Researcher: The target is acyl-CoA-binding protein from Comamonadaceae: MSDLNTAFEAAKEAALNMSERPDNQTLLKLYGLYKQGAHGDNNEPKPGFTDFVASAKWNAWNQCKGMAQDDAKQQYIDMIQELL

The starting binder is a nanobody, numbered sequentially along its chain: QVQLVESGGGVVQTGDSLMLSCTVSGHTSSVKATGWFRQTPRKQREFVAAIDASGLLTIYGNSVKGRFTVSRDNAKNMVYLRMNSLKPEDTAVYFCAVALELSIGLRREGKYDYWGQGTQVTVSS

This is the structural model for those sequences.
């Protein structure tokens, strides 16, 4: 496993252990970067407007579209390191 | 049960470098992060740096970023703090501490479960 992937998994572990919850905008940005790093571009259909949580998550991932997976992993790691 | 011993403190001059060591013993497999804190007589304990068990996630306090480097050697169960470009304001007792959980908030001393006794660093003008 590369150092980048090892750091990405450690950052994910830290994010699961939040005793201090960041604001919702921060959580959505972390979600989008995580999905882009793990899966690449969002190619899923947009949810219906009435499902506000699913729409926010879809949009957060979609805002990362075109970012290379390794760049998204690095940005996720950097953002988690600032929150640590 | 985890025990920590700091070493490498001493008296140096402004601009010098110094490396502190933290030797971690006991139930070391449970350690998820190691942090460095420092204490002056007139101020609250200040976060300096932390490193996760993999060695790949590091955090630095704003006053030391770019000058200090935290690292680890897992084969020796040691964590290091290399301090470059030392200033008189870096004078303090330096403590290492261990967290059993990798979590958001590692800049806070309350996240750390075991503490060393501290080592004095004095930086002369």
């Amino acid at each position: 496993m590369s150092d980048l992937n090892t750091a990405f998994e450690a950052a994910k572990e830290a994010a699961l252990n939040m005793s201090e919850r960041p604001d919702n905008q921060t959580l959505l940005k972390l979600y989008g970067l995580y999905k882009q790093g793990a899966h690449g571009d969002n190619n899923e259909p947009k949810p219906g407007f009435t499902d506000f949580v699913a729409s926010a998550k879809w949009n957060a991932w979609n805002q990362c579209k075109g970012m290379a997976q390794d760049d998204a992993k690095q940005q996720y790691i950097d953002m988690i390191q600032e929150l640590l | 049960q985890v025990q920590l011993v700091e070493s490498g403190g001493g008296v140096v001059q402004t601009g010098d470098s110094l490396m502190l060591s933290c030797t971690v013993s006991g139930h070391t497999s449970s350690v998820k992060a190691t942090g460095w804190f420092r204490q002056t007589p007139r101020k609250q304990r200040e976060f300096v740096a932390a490193i996760d068990a993999s060695g790949l996630l590091t955090i630095y306090g704003n006053s030391v970023k770019g000058r200090f480097t935290v690292s680890r050697d897992n084969a020796k169960n040691m964590v290091y703090l290399r301090m470059n470009s030392l200033k008189p304001e870096d004078t303090a007792v330096y403590f290492c501490a261990v967290a059993l959980e990798l979590s958001i908030g590692l800049r806070r001393e309350g996240k750390y479960d075991y503490w060393g006794q501290g080592t004095q660093v004095t930086v002369s003008s």

Modeller: All structures and binding effects here are computed predictions, not laboratory measurements.

Researcher: What does the binder mutation K111L do to target engagement?

Modeller: Engagement is predicted to be far weaker. Lys111, in the binder's CDR3 loop, hydrogen-bonds to target Ser19. Leucine's side chain cannot make that bond, which may be why the candidate has no reliable bound arrangement. The starting design remains the parent.

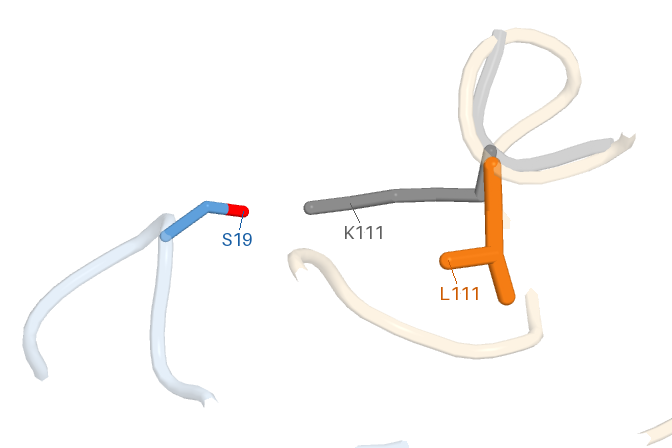
K111L is laid onto the parent's pose, with the old side chain gray, the new one orange and target Ser19 blue. The close-ups each come from a single predicted structure, whose polar contacts are dashed; some don't hold up in repeat predictions, and the text doesn't count them.

Researcher: Would G105T hurt how this binder sticks to the target?

Modeller: Yes, it's predicted to hurt. Gly105 in CDR3 only grazes target Leu83 and Leu84. Threonine adds a hydrogen bond to the Leu84 backbone, but contacts shift elsewhere: binder Leu102 gains a backbone bond with target Ser19, while binder Lys32 loses its salt bridge to target Glu13. A branched side chain may distort the loop.

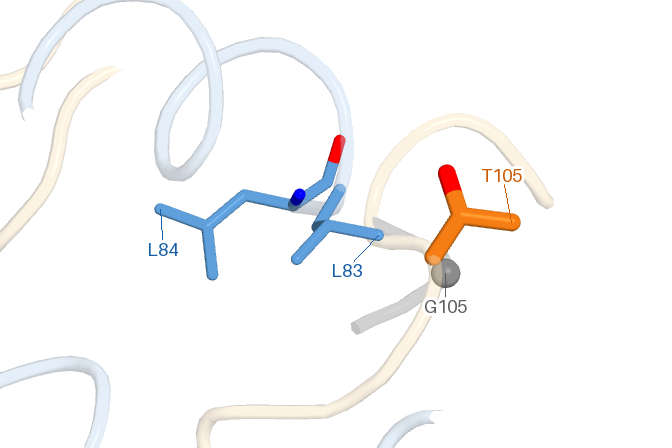
G105T is shown near target Leu83 and Leu84, with the parent laid onto the new pose.

Researcher: Does K111S strengthen or weaken the complex?

Modeller: It greatly weakens the modelled complex. The parent's Lys111 bonds to target Ser19, whereas this candidate cannot be placed with confidence. Serine is polar but short, and leucine fares badly too, so lysine's reach or charge probably matters.

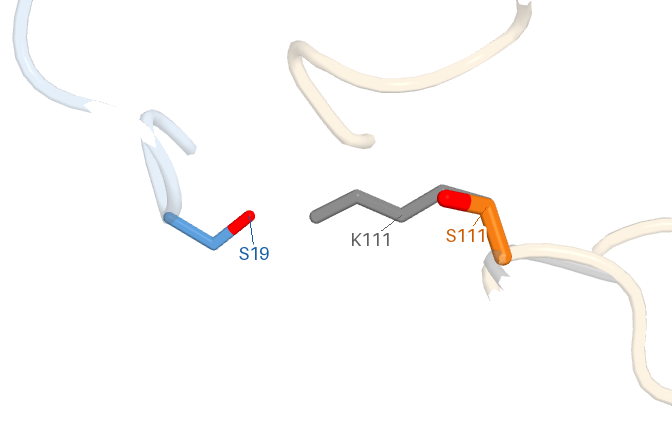
K111S is laid onto the parent's pose beside target Ser19.

Researcher: What is the expected binding outcome of R107E?

Modeller: Much diminished binding is expected. Arg107 in CDR3 rests against target Leu84, and with glutamate no convincing complex emerges. Reversing the charge may cause repulsion near target Glu82 and the end of the target chain.

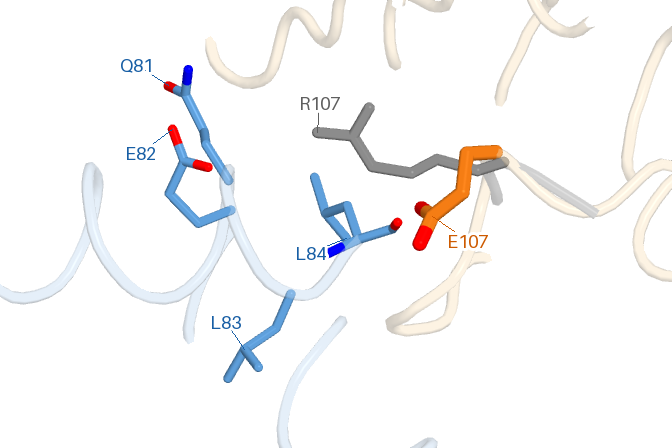
R107E is laid onto the parent's pose near target Gln81, Glu82, Leu83 and Leu84.

Researcher: Predict the consequence of L106W for target engagement.

Modeller: Probably weaker engagement. Leu106 in CDR3 lies against target Leu84, as does the tryptophan. Binder Ile104 gains contact with target Glu20 and Arg21, but the salt bridge from binder Lys32 to target Glu13 is among the losses. The large ring may fit only by shifting the binder.

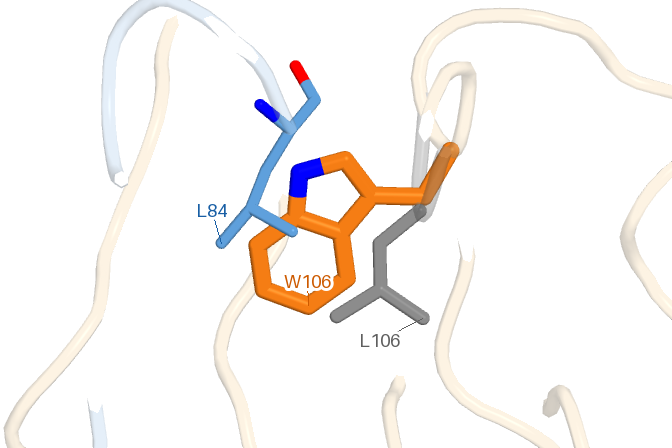
L106W is shown beside target Leu84.

Researcher: Would L106P hurt the binder's hold?

Modeller: Yes, it's predicted to hurt badly. In place of binder Leu106 meeting target Leu84, there is no dependable pose. Proline has less reach and restricts the backbone, and either could upset this stretch of CDR3.

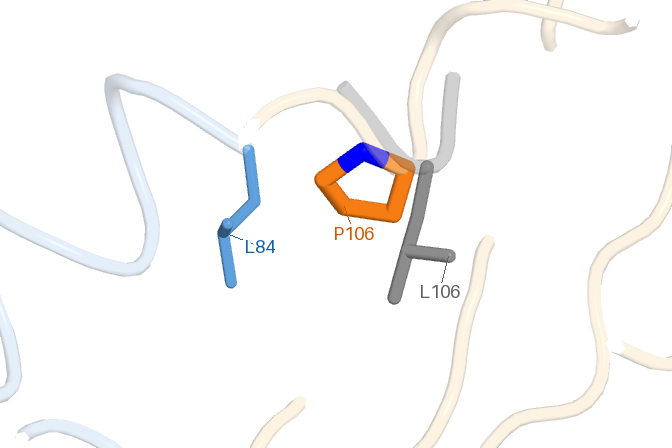
L106P is shown with target Leu84.

Researcher: Does L57Y make the complex stronger or weaker?

Modeller: Far weaker, by prediction. Leu57, in the binder's CDR2 loop, nestles among target Ala10, Gln81 and Leu84. The tyrosine candidate finds no credible placement, suggesting that this largely nonpolar space cannot take a longer, rigid ring with a polar tip.

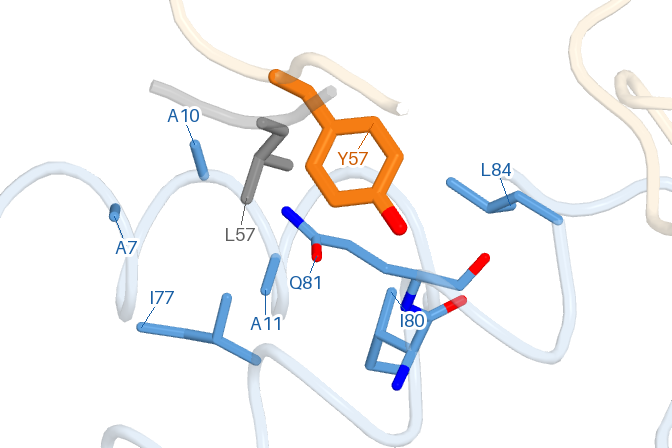
L57Y is shown among target residues including Ala10, Gln81 and Leu84.

Researcher: What should we expect for binding with L106G?

Modeller: Sharply diminished binding is predicted. Glycine removes the binder side chain that touches target Leu84, and the binding arrangement becomes uncertain. Lost hydrophobic contact and a floppier loop are both plausible causes.

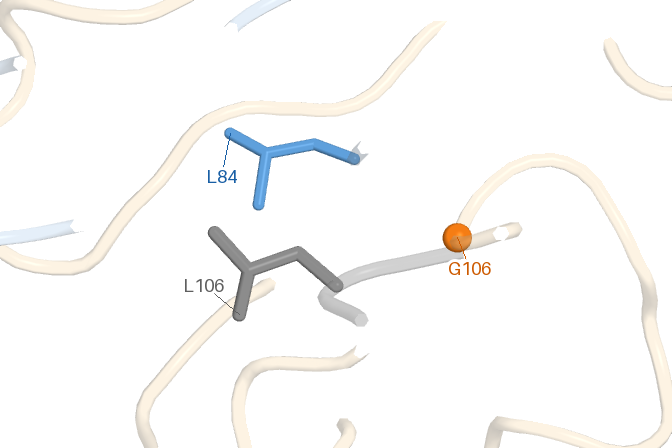
L106G is shown next to target Leu84.

Researcher: How would S103H affect target engagement?

Modeller: Stronger engagement is predicted, and this candidate becomes the parent. Ser103 in CDR3 touches target Asn17, whereas histidine hydrogen-bonds to Ser19 and Glu20 in a target loop. Its longer reach and ring nitrogens seem suited to that polar patch. Binder Leu56 and Leu57 also gain contact with target Ala10 and Ala11, respectively, and binder Glu101 moves from target Asn17 to Ser19. Binder Lys32 loses its salt bridge here too, so that loss alone is a poor explanation for the earlier setbacks.

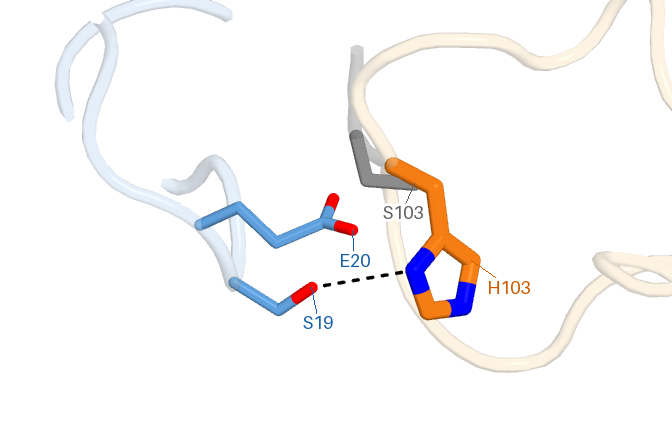
S103H is shown with target Ser19 and Glu20, with the old binder laid onto the new pose.

Researcher: Would I104W hurt how the binder sticks?

Modeller: Yes, the predicted harm is large. In this parent, Ile104 in CDR3 lies against target Glu20 and Pro22 and makes a backbone hydrogen bond to Glu20. Tryptophan also reaches target Ala15, Met18, Ile80, Leu83 and Leu84. However, binder His103 loses its bond to Glu20, and binder Leu57 leaves target Gln81. The ring may gain its contacts by displacing useful ones.

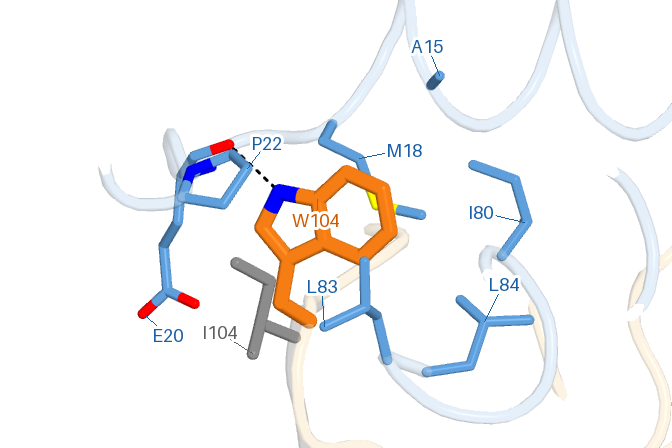
I104W is shown among target residues including Met18, Glu20, Pro22 and Leu83.

Researcher: Does G105Y strengthen or weaken the complex?

Modeller: It weakens it severely in the prediction. Binder Gly105 now makes a backbone-to-backbone hydrogen bond with target Leu83, and tyrosine leaves no trustworthy pose. Such a close approach probably allows little room for a side chain.

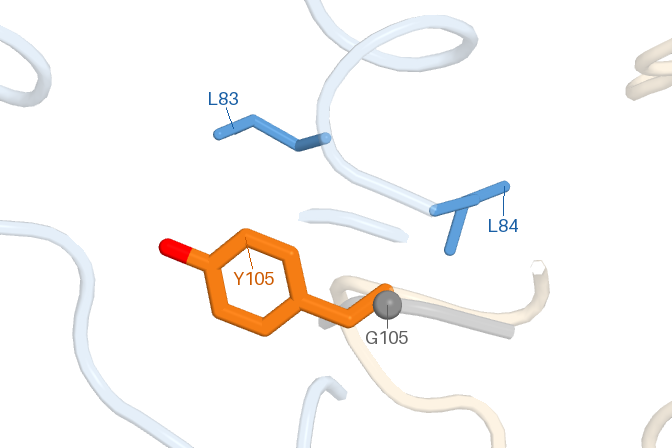
G105Y is laid onto the parent's pose near target Leu83 and Leu84.

Researcher: What is the expected binding outcome of I59H?

Modeller: Binding is expected to be about the same, so the parent stays. Ile59 in CDR2 contacts target Gln81 and Leu84. Histidine hydrogen-bonds to their backbones and touches target Glu82, while binder Arg107 loses its bonds to the Glu82 and Leu84 backbones. The gains and losses may cancel.

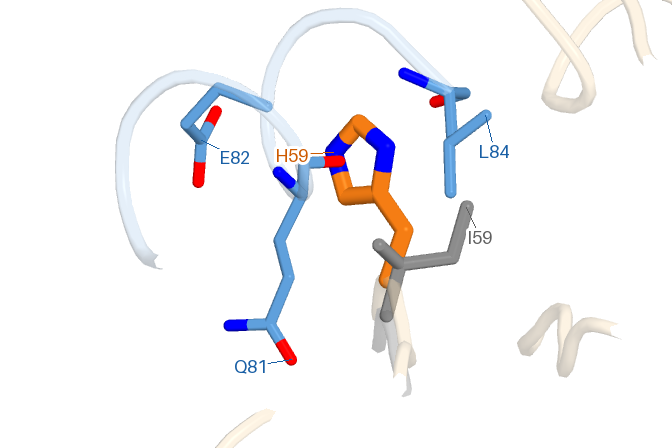
I59H is shown with target Gln81, Glu82 and Leu84.

Researcher: Predict what L106K does to engagement.

Modeller: It probably becomes much weaker. Lysine keeps leucine's contact with target Leu84 and adds a backbone bond to it, but binder Arg107 loses its bonds to the target backbone at Glu82 and Leu84. A positive charge right beside that arginine may unsettle it, and may suit a nonpolar partner poorly.

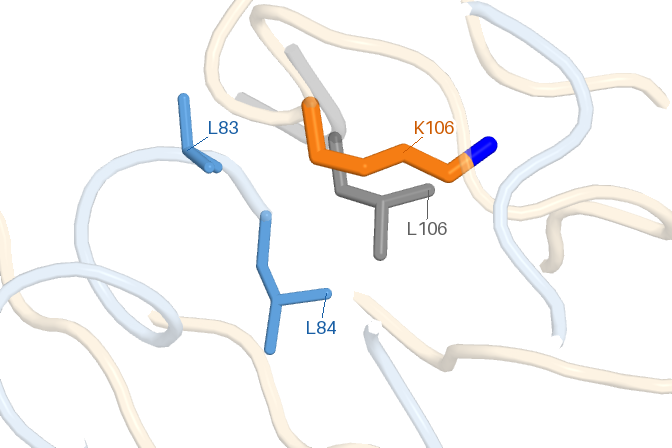
L106K is shown beside target Leu83 and Leu84.

Researcher: Would L106F hurt the binder's grip?

Modeller: Yes, it's predicted to. Phenylalanine touches target Leu84 just as leucine does, and nothing changes elsewhere, so the contacts don't explain the decline.

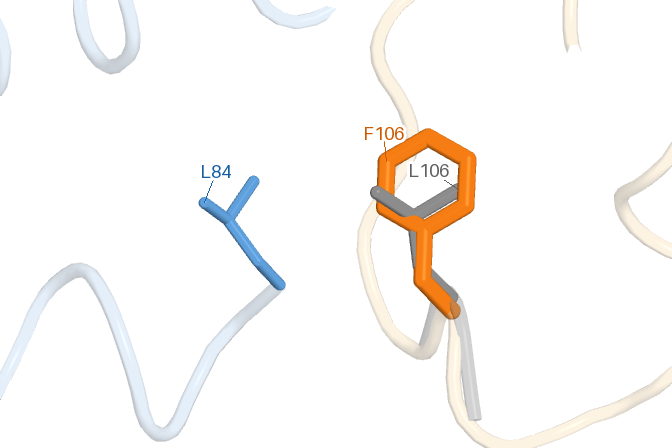
L106F is shown with target Leu84.

Researcher: With His103 in the parent, does L106W strengthen or weaken the complex?

Modeller: It weakens the computed complex greatly. On the starting design, tryptophan preserves leucine's contact with target Leu84, but here the candidate has no reliable pose. Together with phenylalanine, this suggests that leucine's shape matters as well as its hydrophobicity.

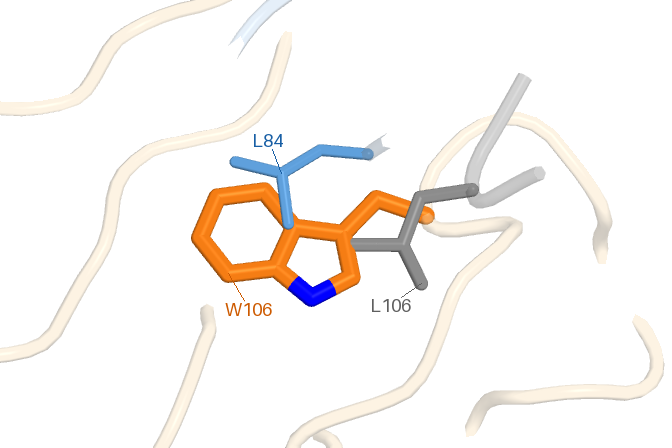
L106W is shown next to target Leu84.

Researcher: What binding outcome is expected for I104G?

Modeller: Diminished binding is expected. Binder Ile104 sits against target Glu20 and Pro22, while glycine merely brushes the surface. Binder His103 loses its bond to Glu20, binder Gly105 its bond to target Leu83, and binder Glu101 its contact with target Ser19. Isoleucine may brace the loop, with glycine too small for the job and tryptophan too large.

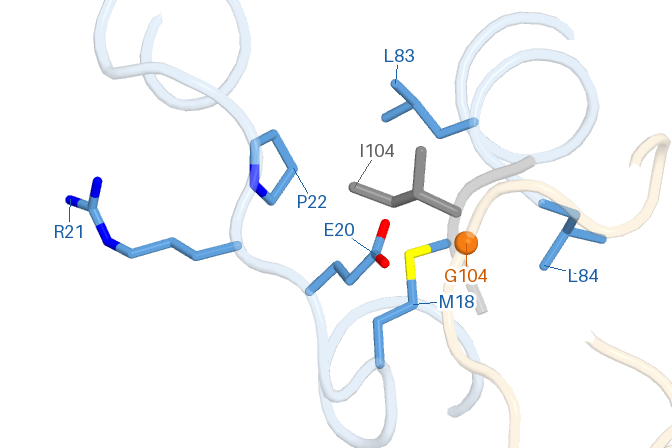
I104G is shown among target residues including Glu20, Pro22, Leu83 and Leu84.

Researcher: What is the consequence of E101K for target engagement?

Modeller: Stronger engagement is predicted, so the mutation joins S103H in the parent. Lys101 in CDR3 touches target Ser19 as the glutamate does, and binder Ile104 gains contact with target Met18. A positive charge may be more welcome near target Glu20, although Lys101 makes no salt bridge of its own.

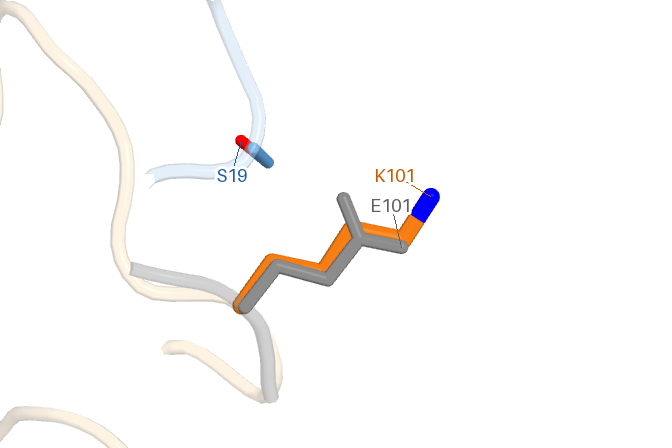
E101K is shown beside target Ser19.

Researcher: Would G105R hurt how this binder sticks?

Modeller: Yes, it's predicted to hurt a great deal. The backbone bond to target Leu83 survives, but binder Leu57 leaves target Ala10, binder Ile104 leaves target Pro22, and binder Arg107 loses its bond to the backbone of target Glu82. As with threonine and tyrosine, making room for a side chain seems to disturb the wider fit.

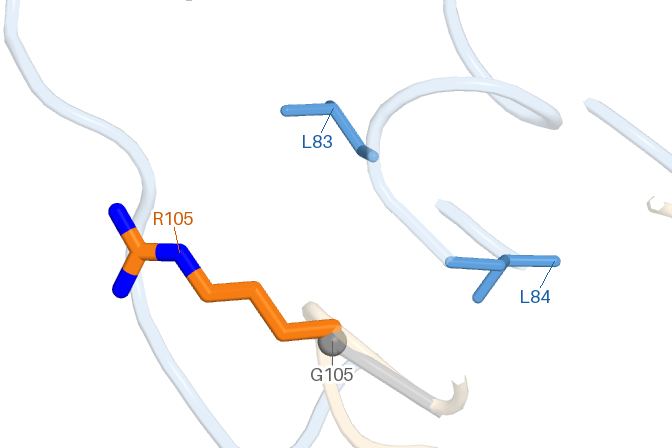
G105R is shown with target Leu83 and Leu84.

Researcher: Does L56D strengthen or weaken the complex?

Modeller: It weakens the predicted complex, and the parent is kept. Leu56 in CDR2 covers target Thr6 and Ala10. Aspartate retains only Ala10, and binder Leu57 loses touch with target Gln81. A short, charged side chain probably suits this mostly nonpolar helix face poorly.

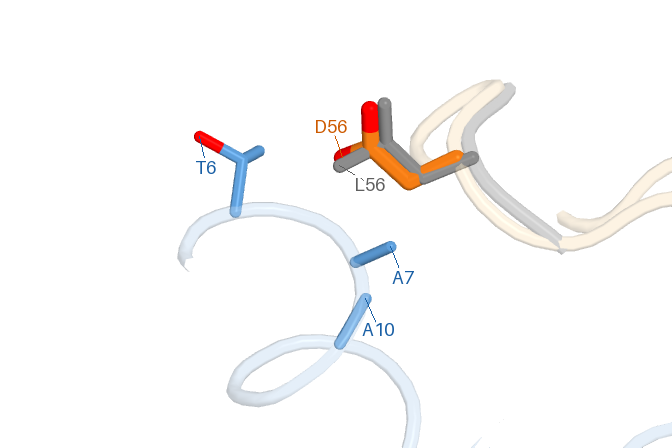
L56D is shown near target Thr6, Ala7 and Ala10.

Researcher: Which design comes out best overall?

Modeller: The one carrying S103H and E101K. It is predicted to bind far better than the start, with moderate confidence in its modelled interface: QVQLVESGGGVVQTGDSLMLSCTVSGHTSSVKATGWFRQTPRKQREFVAAIDASGLLTIYGNSVKGRFTVSRDNAKNMVYLRMNSLKPEDTAVYFCAVALKLHIGLRREGKYDYWGQGTQVTVSS

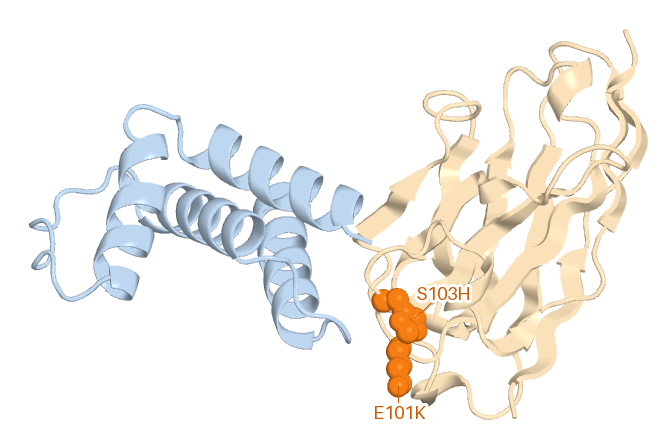
The whole final complex is shown with the target pale blue, the binder pale orange and the side chains changed by S103H and E101K as orange spheres.

Researcher: What does this target want from a binder?

Modeller: At the target loop around Ser19 and Glu20, the predictions favor hydrogen-bonding and positive side chains. In the final binder, His103 bonds to both residues, Lys101 touches Ser19, and Lys111 forms a salt bridge with Glu20.

They also favor medium-sized aliphatic side chains: binder Leu56 and Leu57 around target Ala10, binder Ile104 against target Met18 and Pro22, and binder Leu106 on target Leu84. Binder Thr58 and Leu102 supply backbone bonds to target Gln81 and Ser19, respectively, though no mutation tests them.

Near the target's C-terminus, the predictions favor binder Gly105 for a close backbone approach to target Leu83, and binder Arg107 for a salt bridge with target Glu82. Binder position 59 tolerates isoleucine or histidine.

They disfavor aromatic bulk at binder positions 57 and 104 through 106, acidic residues at 56 and 107, trimming Ile104 to glycine, and every replacement tried for Gly105, Leu106 and Lys111. A new contact seems to be worth little here if it costs the neighboring residues their hydrogen bonds.